# Reading a LolB minibinder through its mutations

An arginine juts from a β-strand of LolB, the outer-membrane lipoprotein from Burkholderiales that served as the target here. It offers a partner two kinds of chemistry: a charged tip for hydrogen bonds and a long stem to pack against. The candidates below were variants of an 86-residue minibinder that lay across it. All structures were predicted, and every verdict on binding was calculated from those models rather than measured.

Target sequence: MRWAALLVTVALLSACATPQRAMQPGEELWSGRLAMTVQSDPPQSFSAGFELRGTPEAGELQLTSPLGTSLATVVWLPGSAEMRQGGQVTRRGSLDELTTELSGTPVPVAALFGWLRGRAGDVPGWQADLTRQSEGRITARRTSPAPVAELRVVVQP

Starting binder: MLSKEEIFEQLLEKFGDEAKKHSINPQFFRMLIGSGMQAMARKAAAEGKKLEEVSMDQLLEDFKEYLQYYIDYADGINKKLFGLNQ

Predicted complex (target, then binder):
């Protein structure tokens, strides 16, 4: 209890001091929580706080622990993507390659911008459930290729 | 004293099976370790210490609490907000 309270206090202070990139015209900012499950054998999952900014073509995804400490930052531009975690930097040619490093399967991060706005779009292999989007909740499932994956997102102010 | 890299490997070894038991993705678990070590380093710095100066027993206990907090957080998203079991 006392240790958890100390860690939470430190994390909250650090989160308040986190620098943010200035918004450009046409860019979006979303924050909340996300969870990903993959029905592999054995099954695998992750959950994190997130901050998503930019556009499908150029943006930034920050992942945070429940205590507000940094887990990873992903930055992409046309033709490149970079993940930073701790002092390590991983570069790949695409978001799909980077999200495979994180989850074991490609995650269509760029598609989140549409889904969060209530637009299903045509995202190969993925089916979005937007019925609760007005409540700030979306679910997306990938049924092909195997294994089945599911992404759940809760928008927070 | 153990280096940051050695501390990381000790946490991975000690808690790797528990992470698997809770279906935590292995690459993501490595991120949880790094993030937990960052929080522990901030706590140590508040006491005027480097992370490497904290006893391994204390680091193991602190990380155990952190991991449990993450597990509860993940369950909250899946079970309470989306109505999923597991």
């Amino acid at each position: 209890m006392r240790w958890a309270a100390l860690l939470v206090t430190v994390a909250l202070l650090s989160a308040c001091a986190t620098p943010q990139r200035a918004m450009q015209p046409g860019e979006e900012l979303w924050s909340g929580r996300l969870a990903m499950t993959v029905q592999s054998d054995p099954p695998q999952s992750f959950s994190a706080g997130f901050e998503l900014r930019g556009t499908p073509e150029a943006g930034e995804l920050q992942l945070t622990s429940p205590l507000g400490t940094s887990l990873a930052t992903v930055v992409w531009l046309p033709g490149s993507a970079e993940m930073r975690q701790g002092g390590q930097v991983t570069r790949r040619g695409s978001l799909d390659e980077l999200t495979t490093e994180l989850s074991g399967t490609p995650v269509p991060v760029a598609a989140l911008f549409g889904w969060l706005r209530g637009r299903a779009g045509d995202v190969p292999g993925w089916q979005a459930d937007l019925t609760r989007q007005s409540e700030g909740r979306i679910t997306a499932r990938r049924t092909s290729p195997a294994p089945v994956a599911e992404l759940r997102v809760v928008v927070q102010p | 004293m153990l280096s940051k890299e050695e501390i990381f490997e000790q946490l991975l070894e000690k808690f790797g099976d528990e992470a698997k038991k809770h279906s935590i993705n292995p690459q993501f678990f490595r991120m949880l370790i790094g993030s937990g070590m960052q929080a522990m380093a901030r706590k140590a710095a508040a006491e005027g210490k480097k992370l490497e100066e904290v006893s391994m027993d204390q680091l193991l206990e602190d990380f155990k609490e952190y991991l449990q907090y993450y597990i509860d957080y993940a369950d909250g998203i899946n079970k309470k907000l989306f109505g999923l079991n597991q």

That arginine, Arg152, shared one end of the site with LolB's Arg33 and Arg137. The binder's third helix ran from the target loop around Pro66 to this basic patch. Its second helix covered target Leu71, and the loop before that helix paired backbones with target Ser45. The starting design served as the first lead.

## Ala39→Tyr

Ala39, in the binder's second helix, only grazed target Thr69. With tyrosine there, predicted affinity stayed about the same, and the lead was unchanged.

The ring reached target Leu67, while binder Ser35 lost a hydrogen bond to Thr69. The gain and the loss may have cancelled.

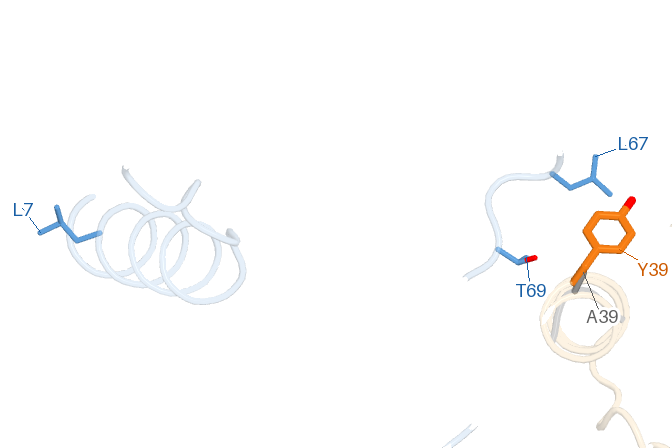
Ala39→Tyr, with the old side chain in gray, the new one in orange, and target Leu7, Leu67 and Thr69 in blue. These views use one predicted model apiece and draw its polar contacts as dashes; a bond that most other predictions lack is treated as absent in the text.

## Phe82→Arg

Phe82, in the binder's third helix, rested on target Arg137, Arg152, Val153 and Val154. Predicted affinity fell when it became arginine, and the mutation was dropped.

Arg82 found no stable partner, and neighboring binder Leu81 lost its backbone hydrogen bond to Arg137. A neutral ring can lie against valines and arginine stems, whereas another positive charge was probably repelled.

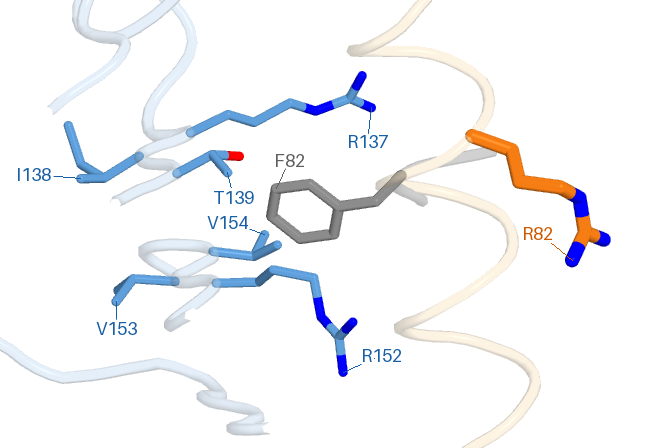
Phe82→Arg beside target Arg137, Arg152, Val153 and Val154.

## Ser23→Gln/Ile24→Asn

In the binder's loop, Ser23 hydrogen-bonded through its backbone to target Ser45, which Ile24 merely brushed. The double mutant was a poorer predicted binder and was set aside.

Gln23 bonded to the Ser45 backbone and touched target Phe46, while Asn24 met target Pro42 and Pro43. However, binder positions 23 and 25 both lost their backbone pairing with Ser45. That disruption likely outweighed the new contacts, though neither mutation could be blamed separately.

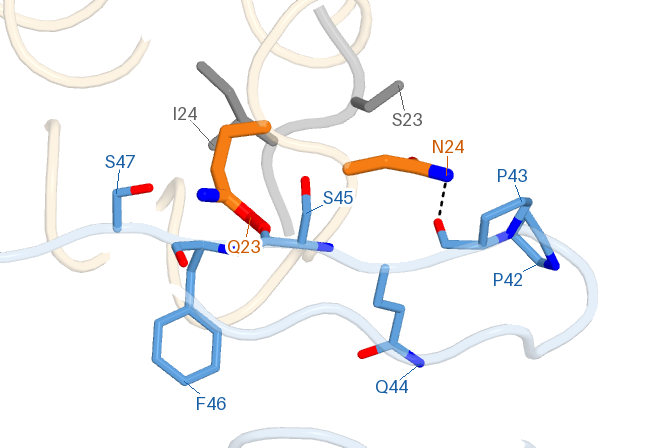
Ser23→Gln/Ile24→Asn along target Pro42 to Ser47, with the old binder laid onto the new pose.

## Arg42→Asn

Arg42, in the binder's second helix, had only a glancing contact with target Thr69. Asparagine left predicted affinity essentially level, so the current lead stood.

Asn42 made no lasting contact, and binder Gln38 lost its hydrogen bond to the backbone of target Ser70. Neither interaction appeared to matter much.

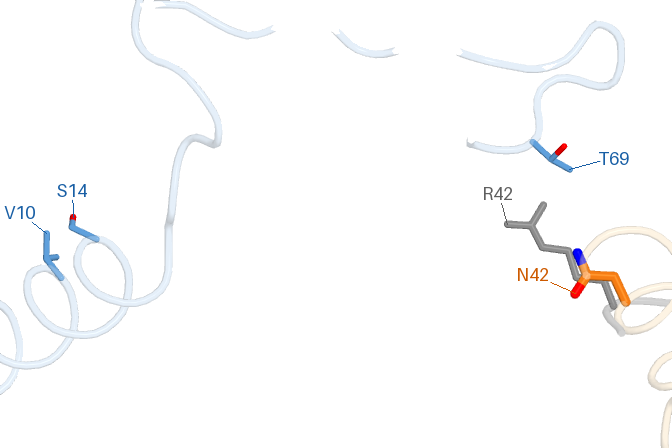
Arg42→Asn with target Val10, Ser14 and Thr69.

## Tyr73→Phe

From the binder's third helix, Tyr73 nestled among target Arg33, Ser47, Ala48 and Pro66 and hydrogen-bonded to the backbone of target Gly49. Removing its hydroxyl was computed to be favorable, and this candidate became the current lead.

Phe73 kept the same packing partners without the hydrogen bond. Burying a hydroxyl means stripping away its water, and the bond to Gly49 may not have repaid that cost.

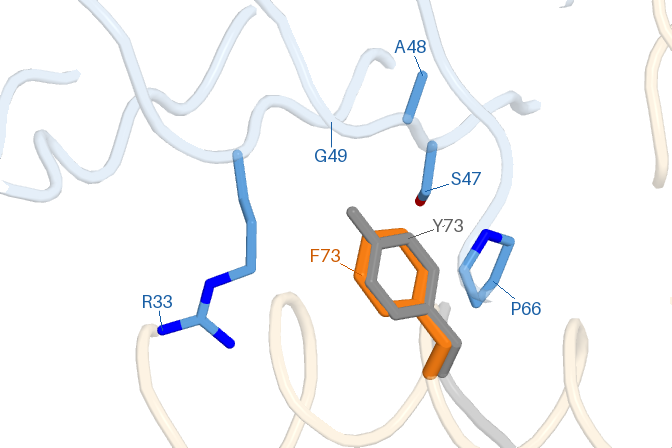
Tyr73→Phe among target Arg33, Ser47, Ala48, Gly49 and Pro66.

## Asn78→Asp

Further along that helix, binder Asn78 formed a hydrogen bond with target Arg152. The aspartate version had much the same predicted affinity and was not kept.

The hydrogen bond became a salt bridge. A charged group is costlier to pull out of water, which may have offset the added attraction.

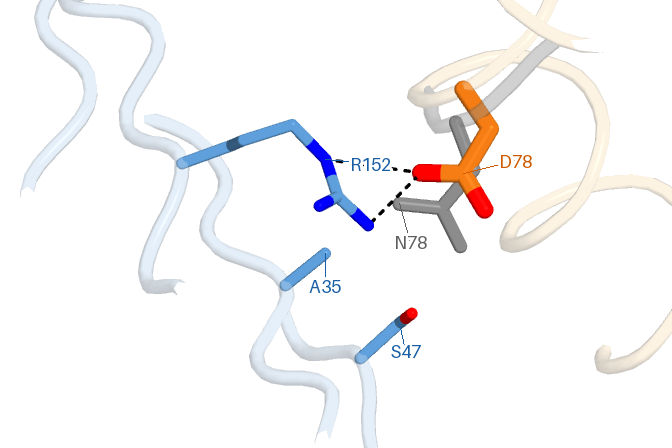
Asn78→Asp near target Ala35, Ser47 and Arg152.

## Glu65→Ile/Phe82→Tyr

Both mutations lay in the binder's third helix. Glu65 formed a salt bridge with target Arg2 and both bonded to and leaned on target Trp3, while Phe82 covered target Arg137, Arg152 and Val154. Predicted affinity was lower for the pair, and the current lead stayed.

The binder shifted on the target. Ile65 had no consistent contact, and Tyr82 engaged only Arg152, through packing and a hydrogen bond. The lost salt bridge, the narrower footing of the ring, or both could have been responsible.

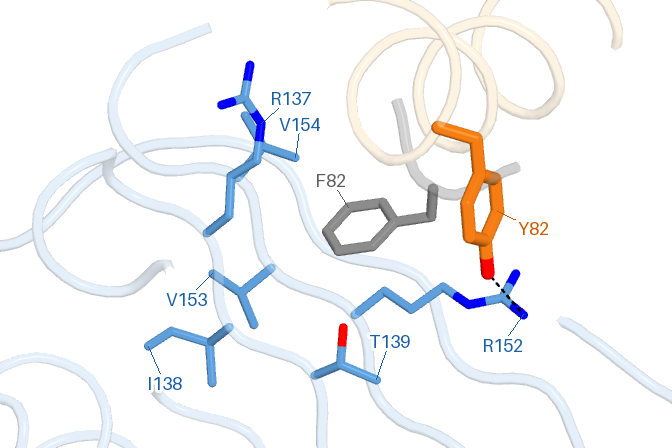
Phe82→Tyr with target Arg137, Arg152, Val153 and Val154.

## Met31→Leu

In the current lead, Met31 of the second helix lay against target Gln85. Predicted affinity rose with leucine, which was carried forward alongside Phe73.

Leu31 also touched Gln85, and nearby binder Ser35 gained a hydrogen bond to the backbone of target Thr69. Leucine is less flexible than methionine and may have seated the helix more firmly, though the contacts offered only a partial explanation.

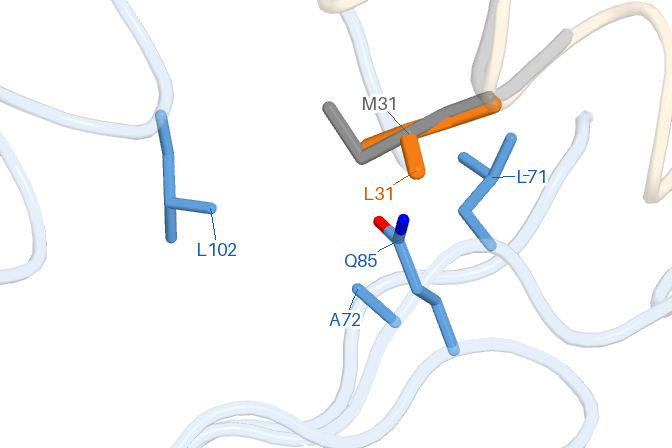
Met31→Leu amid target Leu71, Ala72, Gln85 and Leu102.

## Leu84→Ala

Leu84, in the binder's tail, leaned on target Arg152. Trimming it to alanine made little difference to predicted affinity, and leucine stayed in the lead.

Ala84 scarcely reached the arginine, suggesting that this outlying contact was dispensable.

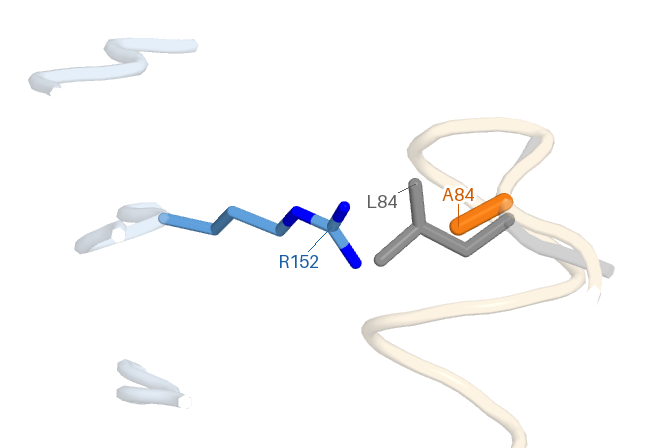
Leu84→Ala next to target Arg152.

## Ser23→Asn/Phe28→Ile

Binder Ser23 paired with the backbone of target Ser45, and Phe28, in the binder's second helix, sat against target Phe46 and Leu71. Predicted affinity fell sharply when both were changed, and the candidate was discarded.

Asn23 preserved the pairing and added a contact with target Pro43. Ile28 still met Phe46 but no longer reached Leu71. A shorter side chain failing to span this hydrophobic patch was the likelier cause, although this candidate alone could not separate the mutations.

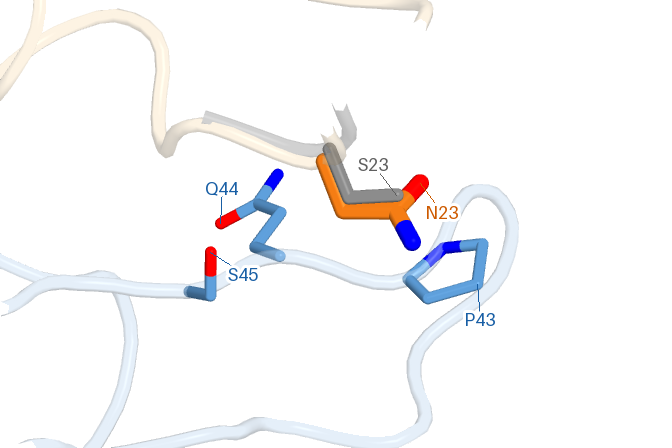
Ser23→Asn beside target Pro43, Gln44 and Ser45.

## Tyr70→Leu

Tyr70, in the binder's third helix, lay across target Ser47 and Pro66 and hydrogen-bonded to the Ser47 backbone. The leucine variant was a far poorer predicted binder, so tyrosine remained.

Leu70 retained only Pro66, and binder Ser35 lost its bond to the backbone of target Thr69. Tyrosine probably suited this spot because its ring filled the space while delivering a hydroxyl to the strand. Leucine removed both features at once.

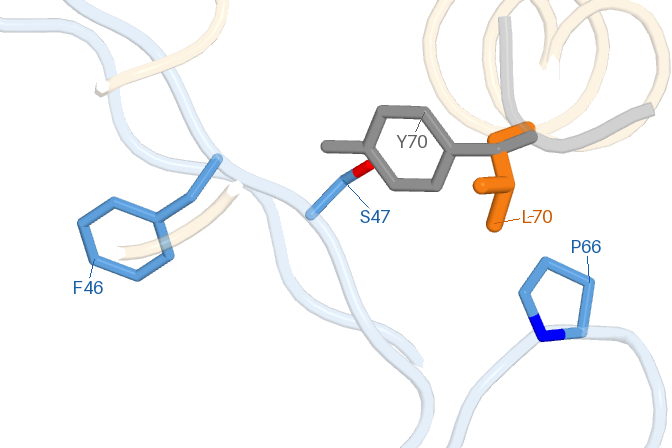
Tyr70→Leu with target Phe46, Ser47 and Pro66.

## Ser23→Phe

This candidate placed a large ring at binder Ser23, whose backbone bonded to target Ser45. Predicted affinity held roughly steady, leaving the current lead in place.

Phe23 kept those bonds and rested against target Pro43. The position seemed to work mainly through its backbone, accepting a different side chain provided the pairing survived.

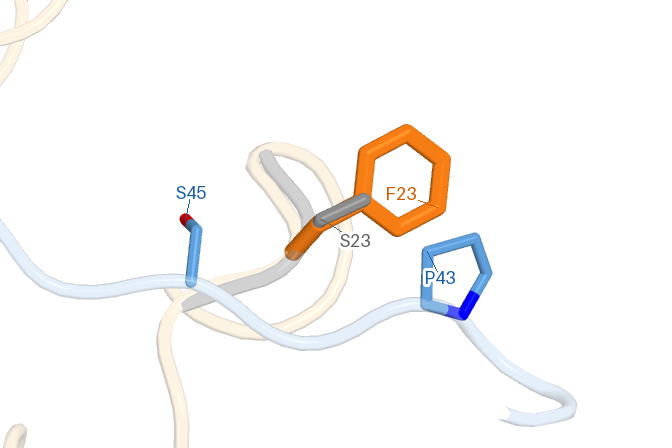
Ser23→Phe near target Pro43 and Ser45.

## Ser23→Asn/Gln27→Pro

Binder Ser23, the partner of target Ser45, changed here along with Gln27, which skimmed target Glu101 and Leu102 from early in the binder's second helix. The result was a comparable predicted binder and was not adopted.

Asn23 again kept the pairing and touched target Pro43, and Pro27 settled against Leu102. Proline is often tolerated in a helix's first turn, which may have applied here. The apparent tolerance of Asn23 also pointed toward Phe28→Ile as the source of the earlier sharp fall.

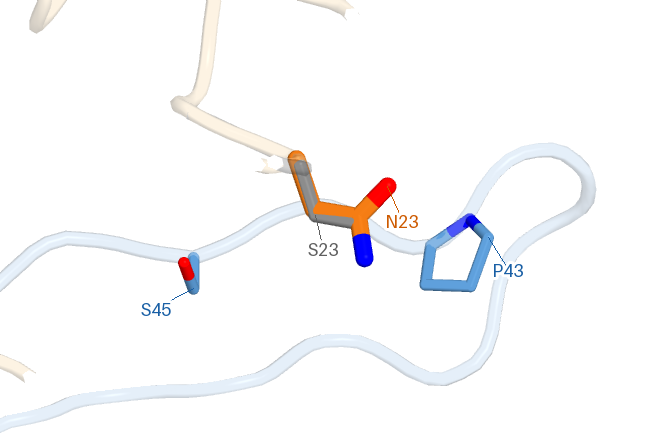
Ser23→Asn with target Pro43 and Ser45.

## Ile24→Gln

Ile24, in the binder's loop, made only marginal contact with target Ser45. Glutamine was computed to be unfavorable and was left behind.

Gln24 hardly touched target Ser45 and Phe46. Binder Pro26 came away from target Gln44, while contacts appeared elsewhere with target Gln85 and Trp3. These changes did not clearly explain the result. Since both candidates with a polar residue here fared worse, isoleucine may have helped hold the loop in shape.

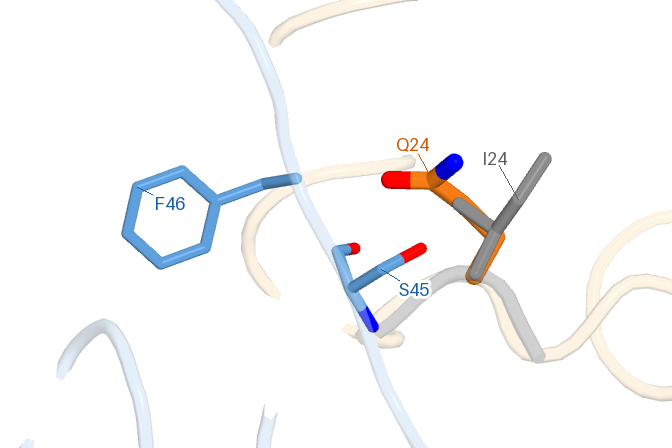
Ile24→Gln beside target Ser45 and Phe46.

## Tyr66→Phe/Leu81→Glu

In the binder's third helix, Tyr66 rested on target Ser65 and Leu67. Binder Leu81 lay against target Arg137 and Val154, with a backbone hydrogen bond to the former. Predicted affinity was higher with the two mutations, and both entered the current lead.

Phe66 kept the same partners. Glu81 stayed on Val154, formed salt bridges with target Arg33 and Arg137, and bonded through its backbone to target Arg132. Binder Phe82 also gained a contact with target Ile138. A negative charge between arginines was a plausible reason for the rise, but neither mutation was tested alone.

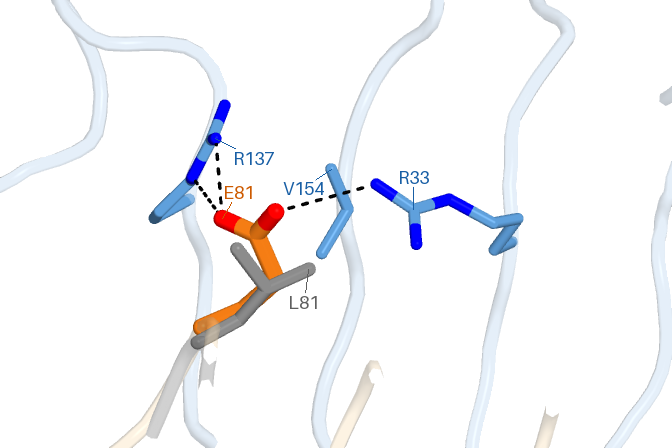
Leu81→Glu among target Arg33, Arg137 and Val154.

## Phe73→Trp/Phe82→Gln

Binder Phe73 sat among target Arg33, Ser47, Ala48 and Pro66, while binder Phe82 spanned target Arg137, Ile138 and Arg152 through Val154. Changing both lowered predicted affinity, and the current lead was retained.

Trp73 lost touch with Arg33, Gln82 reached only Arg152, and binder Glu81 gave up its backbone bond to target Arg132. The shrunken contact at position 82 echoed the earlier replacements there, though the bulkier tryptophan may also have fitted poorly.

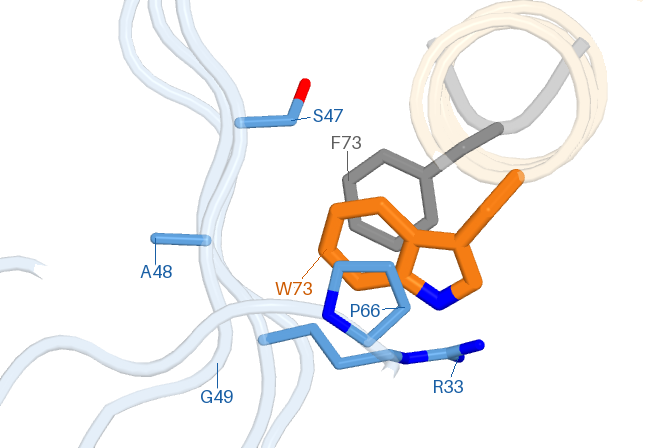
Phe73→Trp with target Arg33, Ser47, Ala48, Gly49 and Pro66.

## The final design: Met31→Leu/Tyr66→Phe/Tyr73→Phe/Leu81→Glu

The best design overall carried these four mutations. Its predicted affinity was far higher than that of the starting binder, and its interface was modelled with confidence.

Final sequence: MLSKEEIFEQLLEKFGDEAKKHSINPQFFRLLIGSGMQAMARKAAAEGKKLEEVSMDQLLEDFKEFLQYYIDFADGINKKEFGLNQ

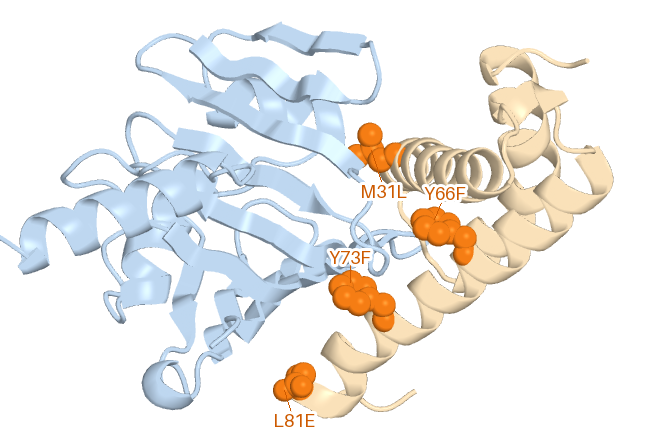
The whole final complex, with LolB in pale blue, the binder in pale orange, and side chains that differ from the start as orange spheres.

## What LolB wants from a binder

The predictions favored an interface built on aromatic rings. Binder Tyr70 supplied both packing and a hydrogen bond at target Ser47, and binder Phe28 bridged target Phe46 and Leu71. The steepest falls came when these rings gave way to aliphatic side chains, although Phe28 was changed only in a double mutant. At binder position 73, phenylalanine was preferred to tyrosine.

At the target's arginine patch, the models favored binder Phe82, and every candidate that put arginine, tyrosine or glutamine there fared worse. Beside it they favored Glu81, reaching target Arg33 and Arg137, at least in combination with binder Phe66. In the binder's second helix they preferred leucine to methionine at position 31. In its loop they favored Ile24 and intact backbone pairing from positions 23 and 25 to target Ser45.

The predictions argued against adding positive charge among the arginines, giving up the central rings, or disturbing the paired loop. Binder positions 39, 42, 78 and 84 were largely indifferent to the mutations tried, so an extra contact, even a salt bridge, did not by itself mean higher predicted affinity.